# Side-chain replacements in a nanobody against a GntR-type protein

Target, an HTH gntR-type domain-containing protein from Bacillales: MNQGMLQKAIPYYEQVQQTIKERIFNGVYEPGDRLYEVQIAREFAISRSPVREAIRTLINEGLLIMDDKSQIYVYEPSLKDVYEIYECRVALESTAVALVAQKASEDQILQLEKTLSDSASAIKKGEKEEMACLNAKFHELIIDFSDNMRLKKLVNELKSLTNYYRFLNLEGEDRPNVIYKGHFDIFQAIKERNPEKASQKLKEHTHDDLENLVNLLNHKRER

Starting nanobody: QVQLQESGGGLVQAGGSLRLSCAASRSISDDYSLNWYRQPPGMQRELVATIVEDRYTNYADSVKGRFTISRDRARNTVYLQMNSLKPEDTGVYYCNAGELYVYRKDRENYWGQGTQVTVSS

The two are predicted to dock like this:
């Protein structure tokens, strides 16, 4: 064990940020809910400064929205925004996956394979949070292994909303297995060193996810 | 308040074509998606096609490549071109305009009364 190394406590603003994000993902904070900086500071028994910092970060990530009166609301999914986000994802991620198919090292391919193996295990165990994490990890590894830092920066600007929609996309009949099959097909194209096939499989996977989201959101609107 | 009226349904043989029309009583803004749903006999209503801003289209897997949704803003009309029809396409087809922000408590969601499509084998 490494003794004598300084260990830092997690800053209050990071703890507040993570708690708010979890509440948005699990529905404790619903789309369109108004959030009040003072009430949150009171709840955590801390000053307003770290709460304000956490809120500003979540606004930059798109999970919170500030209106013209500086009022803070939880992001509201819209069909237009879903289409626009997924359009951007297709362009960026299909480019990344083609680069990975061309130049990923054998070690990087093994890491992708391990992520799929872990996903299969999480599906068998029924662990939804782990499935969501591994789903995001598969895509994050593809972005990282593309070795294009400009592309990574652009993808990261959409990361929080992308992960929010990936979490929603686990709902529906047999969705974890459908998502796994899509990831497996992408991985096989990468292993074959076929950039065009990898790009095509990623586009198909992403469109399948979009179709599921559109169906889920339209069903909620019918109610 | 928008009123939607479907037309163009009827009886058609398998392999045939129909074009459904949905007339809106007034202009529908880009704050709405325009949709076609269908309800097969004895089944739940299902989404068939969606169009957002004349640009983003989405289709059920069962109709991809056979059906096309389109919009004529000048006539306040939405169309569903249905080609290569199959008996399983039989049902009541509904036009729908729904607000894009689906979680809003007072969201507007307008339905037509439906038009019957029957595809004989």
């Amino acid at each position: 064990m490494n003794q004598g190394m300084l260990q830092k406590a997690i800053p209050y603003y990071e703890q507040v940020q993570q708690t708010i994000k979890e509440r948005i993902f699990n529905g404790v904070y619903e789309p369109g809910d108004r959030l009040y900086e003072v009430q949150i500071a009171r709840e955590f028994a801390i000053s307003r400064s770290p709460v304000r910092e956490a809120i500003r970060t979540l606004i930059n990530e798109g999970l919170l929205i500030m209106d013209d009166k500086s009022q803070i609301y939880v992001y509201e999914p819209s069909l237009k925004d879903v289409y626009e986000i997924y359009e951007c994802r297709v362009a960026l991620e299909s480019t990344a996956v083609a680069l990975v198919a061309q130049k990923a090292s054998e070690d990087q391919i093994l890491q992708l394979e391990k992520t799929l193996s872990d996903s299969a295990s999480a599906i068998k165990k029924g662990e939804k949070e782990e499935m969501a994490c591994l789903n995001a990890k598969f895509h994050e590894l593809i972005i990282d292994f593309s070795d294009n830092m400009r592309l990574k920066k652009l993808v990261n600007e959409l990361k929080s909303l992308t992960n929010y929609y990936r979490f929603l996309n686990l709902e529906g009949e047999d969705r974890p297995n459908v998502i796994y099959k899509g990831h497996f097909d992408i991985f096989q194209a990468i292993k074959e060193r076929n950039p065009e096939k990898a790009s095509q499989k990623l586009k198909e996977h992403t469109h399948d996810d979009l179709e599921n989201l559109v169906n889920l959101l339209n069903h909620k609107r019918e109610r | 308040q928008v009123q939607l009226q479907e037309s163009g349904g009827g009886l058609v043989q398998a392999g045939g074509s129909l074009r459904l029309s949905c007339a809106a009583s007034r202009s529908i803004s880009d704050d709405y998606s325009l949709n076609w749903y269908r309800q097969p006999p004895g089944m739940q209503r299902e989404l068939v096609a969606t169009i957002v801003e004349d640009r983003y289209t989405n289709y059920a897997d069962s109709v991809k490549g056979r059906f096309t949704i389109s919009r004529d803003r000048a006539r306040n009309t939405v169309y569903l071109q249905m080609n290569s029809l199959k008996p399983e396409d039989t049902g009541v087809y509904y036009c729908n305009a729904g607000e894009l922000y689906v979680y809003r408590k007072d969201r507007e969601n307008y339905w037509g009364q439906g038009t019957q499509v029957t595809v004989s084998s």

The site spans two helical stretches of the target, Leu79 to Glu87 and Glu211 to Glu222, plus loop residues Pro31 and Glu76 to Ser78. Numbering is sequential along each chain, not by an antibody scheme. Every structure and outcome here is computed, and none was measured.

Each variant is built on, and compared with, the current lead, initially the starting nanobody. Replaced residues always belong to the binder.

## Serine in place of Glu53, tryptophan in place of Tyr56

Q: What do these CDR2 replacements do?

A: Predicted affinity increases, and both are carried forward. Ser53 gives up a salt bridge to the target's Lys80 but removes a negative charge near its Glu84. Trp56 still lies against target Tyr83 and Glu84, without tyrosine's hydrogen bond to Glu87. Reduced repulsion or a broader ring may help, though neither is isolated.

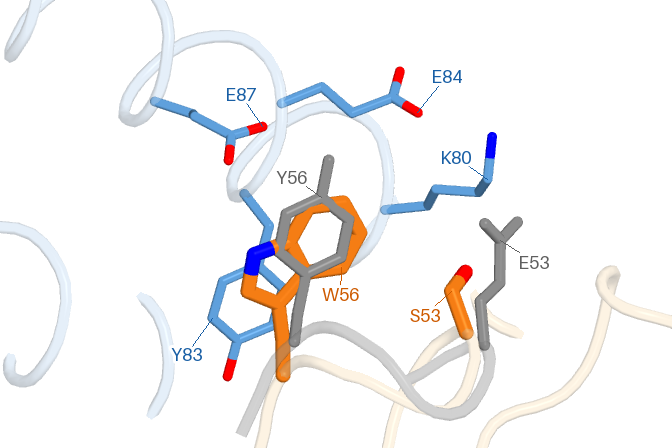
Serine in place of Glu53 and tryptophan in place of Tyr56 near target Lys80, Tyr83, Glu84 and Glu87, with old side chains gray, new ones orange and target residues blue. Here and below, any dashes link polar atoms that lie close in one sampled model; the text goes by what most predictions agree on, which may be fewer bonds.

## Leucine in place of Tyr101, glycine in place of Arg107

Q: How does CDR3 respond to smaller side chains?

A: The variant comes out far behind in the prediction. In the lead, Tyr101 rests on the target's Glu76 and Ser78, while Arg107 lies against target Arg221 and hydrogen-bonds to its backbone. The variant cannot be placed reliably, so losing these contacts is only a plausible cause.

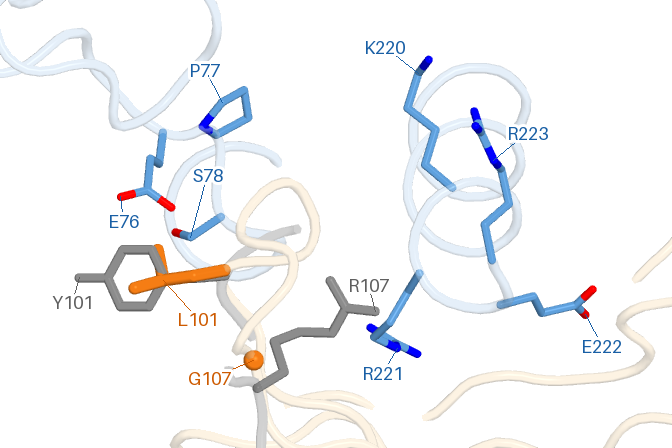
Leucine in place of Tyr101 and glycine in place of Arg107, with target Glu76, Ser78 and Arg221.

## Tyrosine in place of Leu100, tryptophan in place of Val102

Q: What happens when these CDR3 positions turn aromatic?

A: Predicted affinity decreases sharply. Leu100 and Val102 pair backbones with the target's Leu79 and Pro77, respectively, and Val102 also nestles against target Leu217, Lys220 and Arg221. Large rings may not fit so close in, but no dependable pose is available to check.

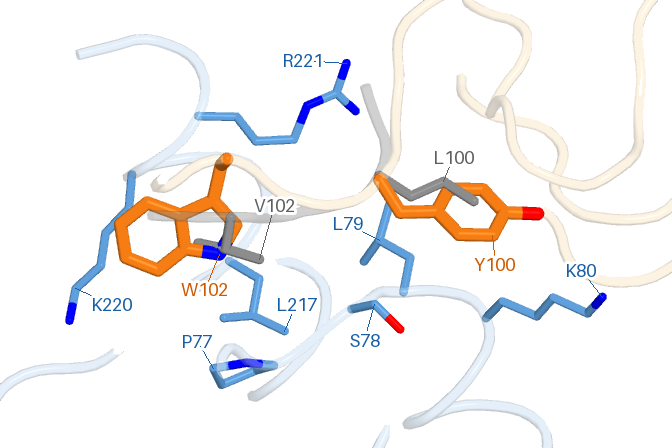
Tyrosine in place of Leu100 and tryptophan in place of Val102, with target Pro77, Leu79 and Leu217.

## Histidine in place of Tyr101, phenylalanine in place of Arg107

Q: How do these rings fare in CDR3?

A: The predicted effect is strongly negative, and the binder's position becomes uncertain. Histidine offers less surface to the target's Glu76 and Ser78, and phenylalanine's side chain cannot hydrogen-bond to its Arg221 backbone. Either could matter.

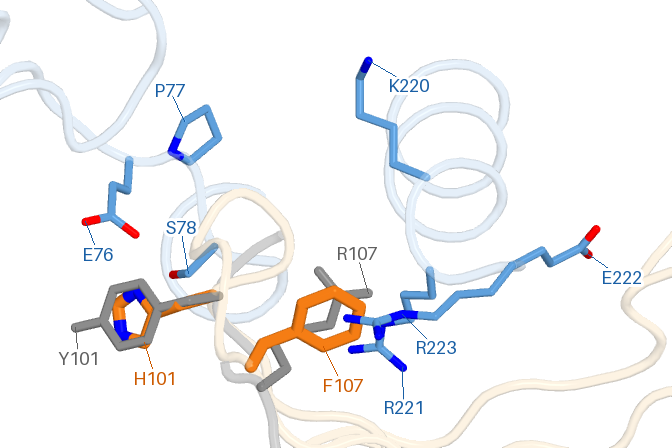
Histidine in place of Tyr101 and phenylalanine in place of Arg107, with target Glu76, Ser78 and Arg221.

## Arginine in place of Asp30, glutamine in place of Glu99

Q: What follows from making CDR1 and CDR3 more positive?

A: The modelled interaction gets much weaker. Asp30 only grazes the target's Lys80, and Arg30 finds no lasting partner. Gln99 keeps the backbone hydrogen bond to target Arg221, but nearby Tyr101 leaves target Glu76 and Ser78. The altered charge may disturb CDR3 indirectly.

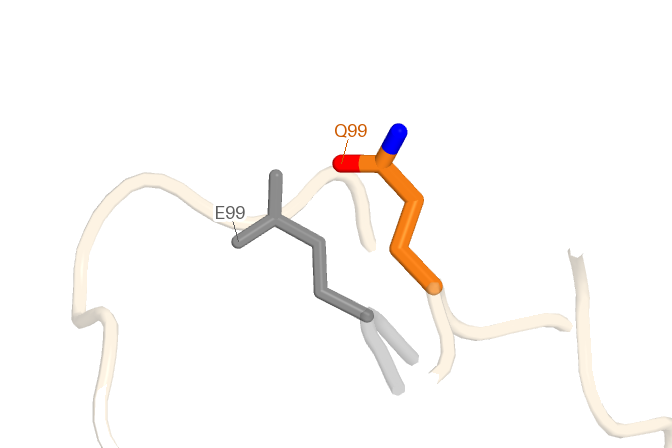
Glutamine in place of Glu99, with no target residue near enough to draw.

## Aspartate in place of Glu99

Q: Does shortening this CDR3 acid matter?

A: The variant comes out ahead in the prediction and becomes the current lead. Position 99 keeps its backbone hydrogen bond to the target's Arg221. Val102 shifts from target Pro77 to Leu79, and Arg104 settles against target Glu76, although Arg107 loses a hydrogen bond. The shorter acid perhaps seats the loop better.

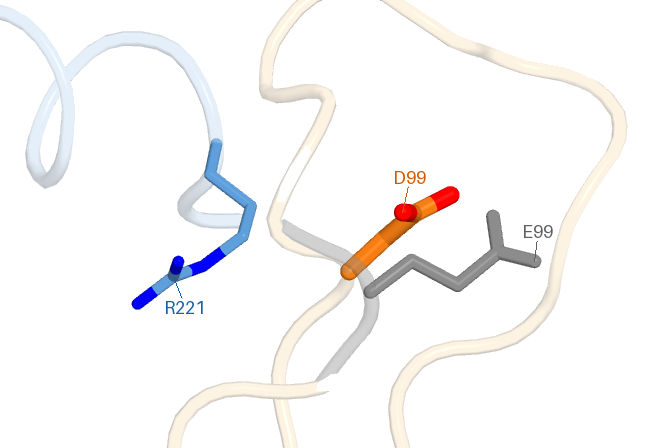
Aspartate in place of Glu99, beside target Arg221.

## Leucine in place of Ser53, isoleucine in place of Tyr103

Q: What do these aliphatic residues do in CDR2 and CDR3?

A: The variant is far inferior by the score and has no trustworthy pose. Ser53 hardly reaches the target's Lys80, whereas Tyr103 spans its Pro31, Pro77 and Lys220. Rings stack well on prolines, so losing tyrosine is the likelier cause, though Leu53 may contribute.

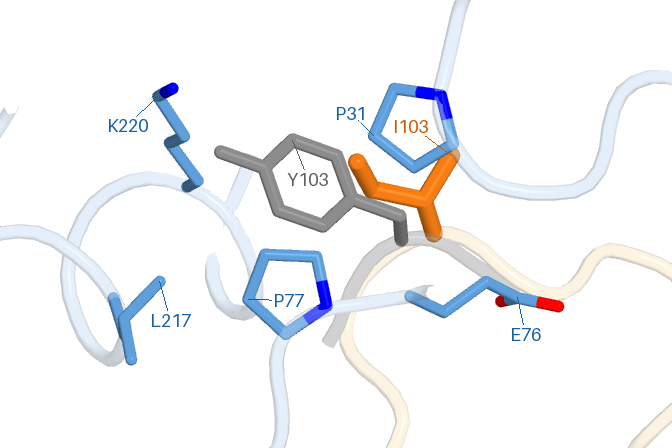
Isoleucine in place of Tyr103, with target Pro31, Pro77 and Lys220.

## Serine in place of Asn58, leucine in place of Tyr101

Q: How does trimming both CDR2 and CDR3 turn out?

A: Predicted affinity decreases greatly. Asn58 touches the target's Val214 and hydrogen-bonds to its Asn215, while the shorter serine only skims the surface. Leu101 likewise just brushes target Ser78, where tyrosine sat. Both losses may count.

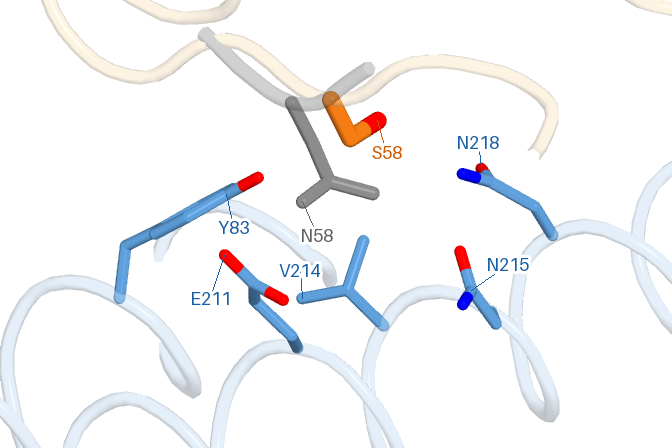
Serine in place of Asn58, with target Tyr83, Val214, Asn215 and Asn218.

## Leucine in place of Arg55, asparagine in place of Val102

Q: What if CDR2 becomes less polar and CDR3 more so?

A: The modelled interaction gets far weaker, with no reliable placement. Leucine cannot reproduce Arg55's salt bridge to the target's Glu87, and asparagine puts an amide where valine met target Leu79 and Leu217. Either mismatch could be responsible.

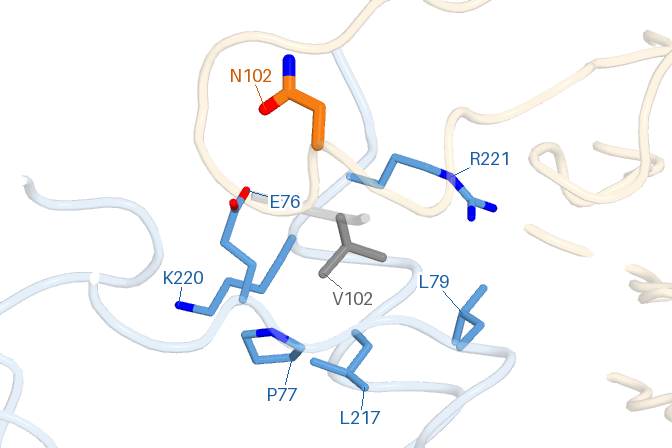
Asparagine in place of Val102, laid onto the earlier design's pose, with target Leu79, Leu217 and Arg221.

## Asparagine in place of Ser53, proline in place of Glu108

Q: What comes of an amide in CDR2 and a proline in CDR3?

A: Predicted affinity is essentially unchanged, so the current lead stays. Ser53 has only a glancing contact with the target's Lys80, and Glu108, Pro108 and Asn53 have no persistent ones, which may explain the tolerance.

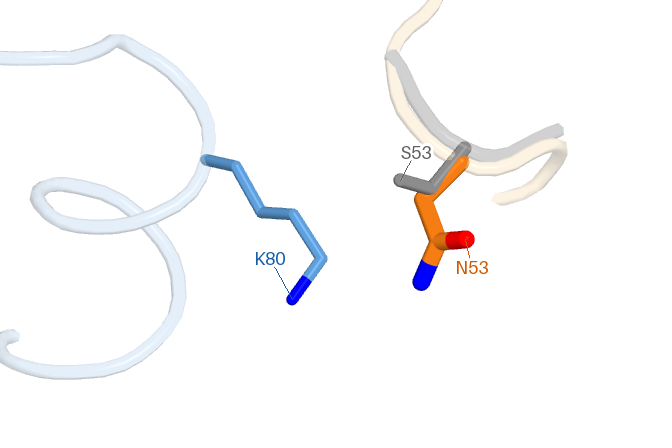
Asparagine in place of Ser53, with target Lys80.

## Asparagine in place of Thr50, proline in place of Thr57

Q: What is the effect of replacing these CDR2 threonines?

A: The predicted effect is positive, and both replacements join the current lead. Thr50 scarcely meets the target's Asn218, whereas Asn50 hydrogen-bonds to it. Position 57 stays at the fringe of target Tyr83. The new bond is a plausible cause, but proline may also stiffen the loop.

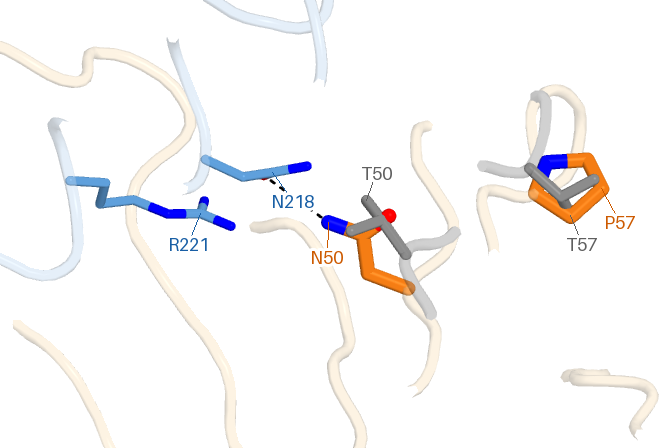
Asparagine in place of Thr50 and proline in place of Thr57, with target Asn218 and Arg221.

## Tryptophan in place of Tyr103

Q: How does a larger ring do at this CDR3 position?

A: It comes out behind in the prediction. Tryptophan retains the target's Pro31, Pro77 and Lys220 and adds Leu217, but neighboring Val102 loses target Leu79. The extra bulk may nudge the loop aside.

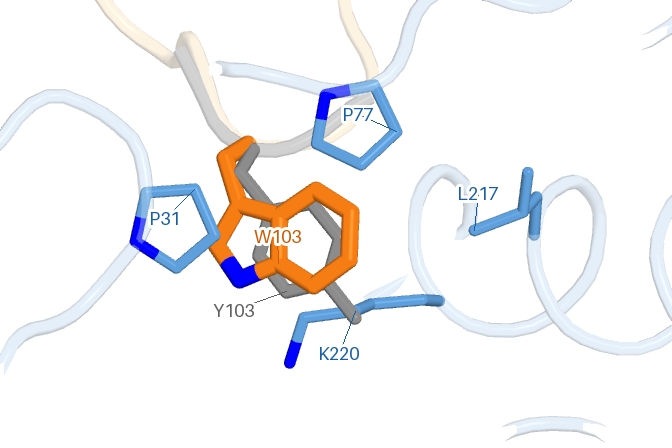
Tryptophan in place of Tyr103, with target Pro31, Pro77, Leu217 and Lys220.

## Valine in place of Leu100, tyrosine in place of Arg104

Q: Where does this CDR3 pair leave the design?

A: Predicted affinity decreases. Val100 keeps the backbone hydrogen bond to the target's Leu79 but no longer rests against that residue. Tyr104 forfeits arginine's salt bridge to target Glu76. The lost charge pair is a reasonable suspect, though it is not tested alone.

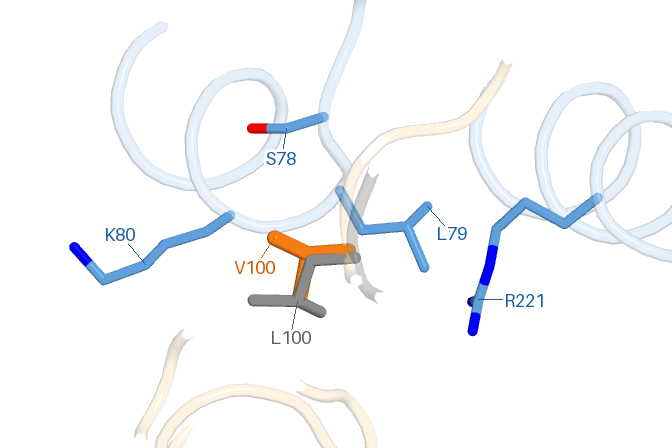
Valine in place of Leu100, with target Ser78, Leu79 and Lys80.

## Tyrosine in place of Trp56, threonine in place of Leu100

Q: What happens when CDR2 regains tyrosine and CDR3 takes threonine?

A: The predicted effect is neutral, and neither is kept. Tyr56 trades contact with the target's Glu84 for a hydrogen bond to its Glu87. Thr100 preserves leucine's contacts with target Leu79 and Lys80. Both may be tolerated, or their effects may cancel.

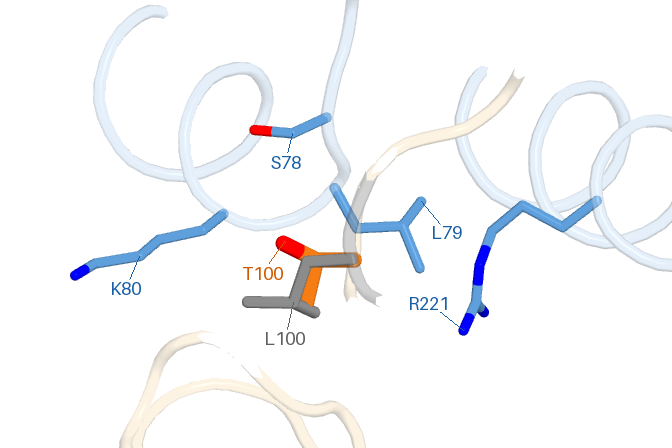
Threonine in place of Leu100, with target Ser78, Leu79 and Lys80.

## Tryptophan in place of Asn35, tryptophan in place of Arg107

Q: How do large rings in CDR1 and CDR3 perform?

A: The variant is much inferior by the score. Both original residues hydrogen-bond to the target's Arg221. The tryptophans touch it without those bonds, and binder Ser33 loses its own. Binder Tyr37 and Asn96 form new ones, and Trp35 reaches target Leu79 and Asn218, apparently without compensating.

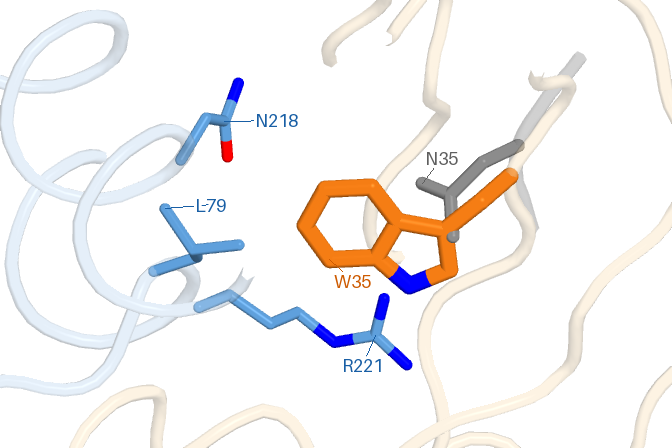
Tryptophan in place of Asn35, with target Leu79, Asn218 and Arg221.

## The resulting design and what the target wants

The best design carries asparagine in place of Thr50, serine in place of Glu53, tryptophan in place of Tyr56, proline in place of Thr57 and aspartate in place of Glu99. It comes out far ahead of the start in the prediction, with a confidently modelled interface.

Its sequence: QVQLQESGGGLVQAGGSLRLSCAASRSISDDYSLNWYRQPPGMQRELVANIVSDRWPNYADSVKGRFTISRDRARNTVYLQMNSLKPEDTGVYYCNAGDLYVYRKDRENYWGQGTQVTVSS

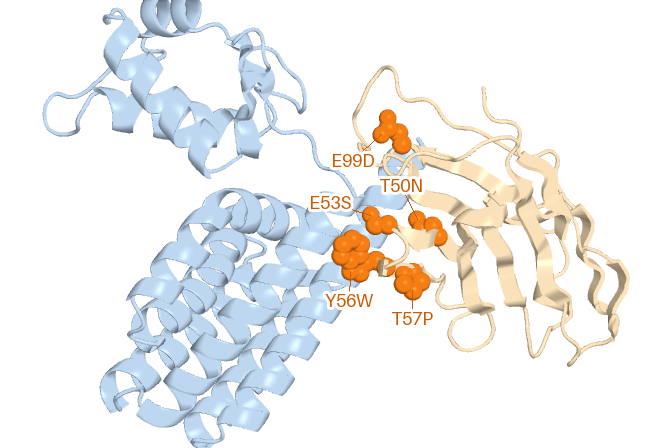
The whole complex, with the target pale blue, the binder pale orange and replaced side chains as orange spheres.

The predictions favor a CDR3 with aspartate at 99, leucine or perhaps threonine at 100, and compact, nonpolar valine at 102, fitted around the target's Leu79 and Arg221. They also favor keeping Tyr101 along target Ser78, Tyr103 against the target's prolines and Arg104 opposite its Glu76. Binder Ser33, Asn35 and Arg107 supply hydrogen bonds to target Arg221.

In CDR2, they favor Asn50 and Asn58 as partners for the target's Asn218 and Asn215, Arg55 opposite its Glu87, an aromatic residue at 56 on its Tyr83, and a small, neutral, polar residue at 53.

They disfavor tryptophan at 103. Evidence from paired replacements, which is less certain, also argues against bulky rings at 35, 100 and 102, and against removing Tyr101, Tyr103, the acid at 99 or the binder's interface arginines.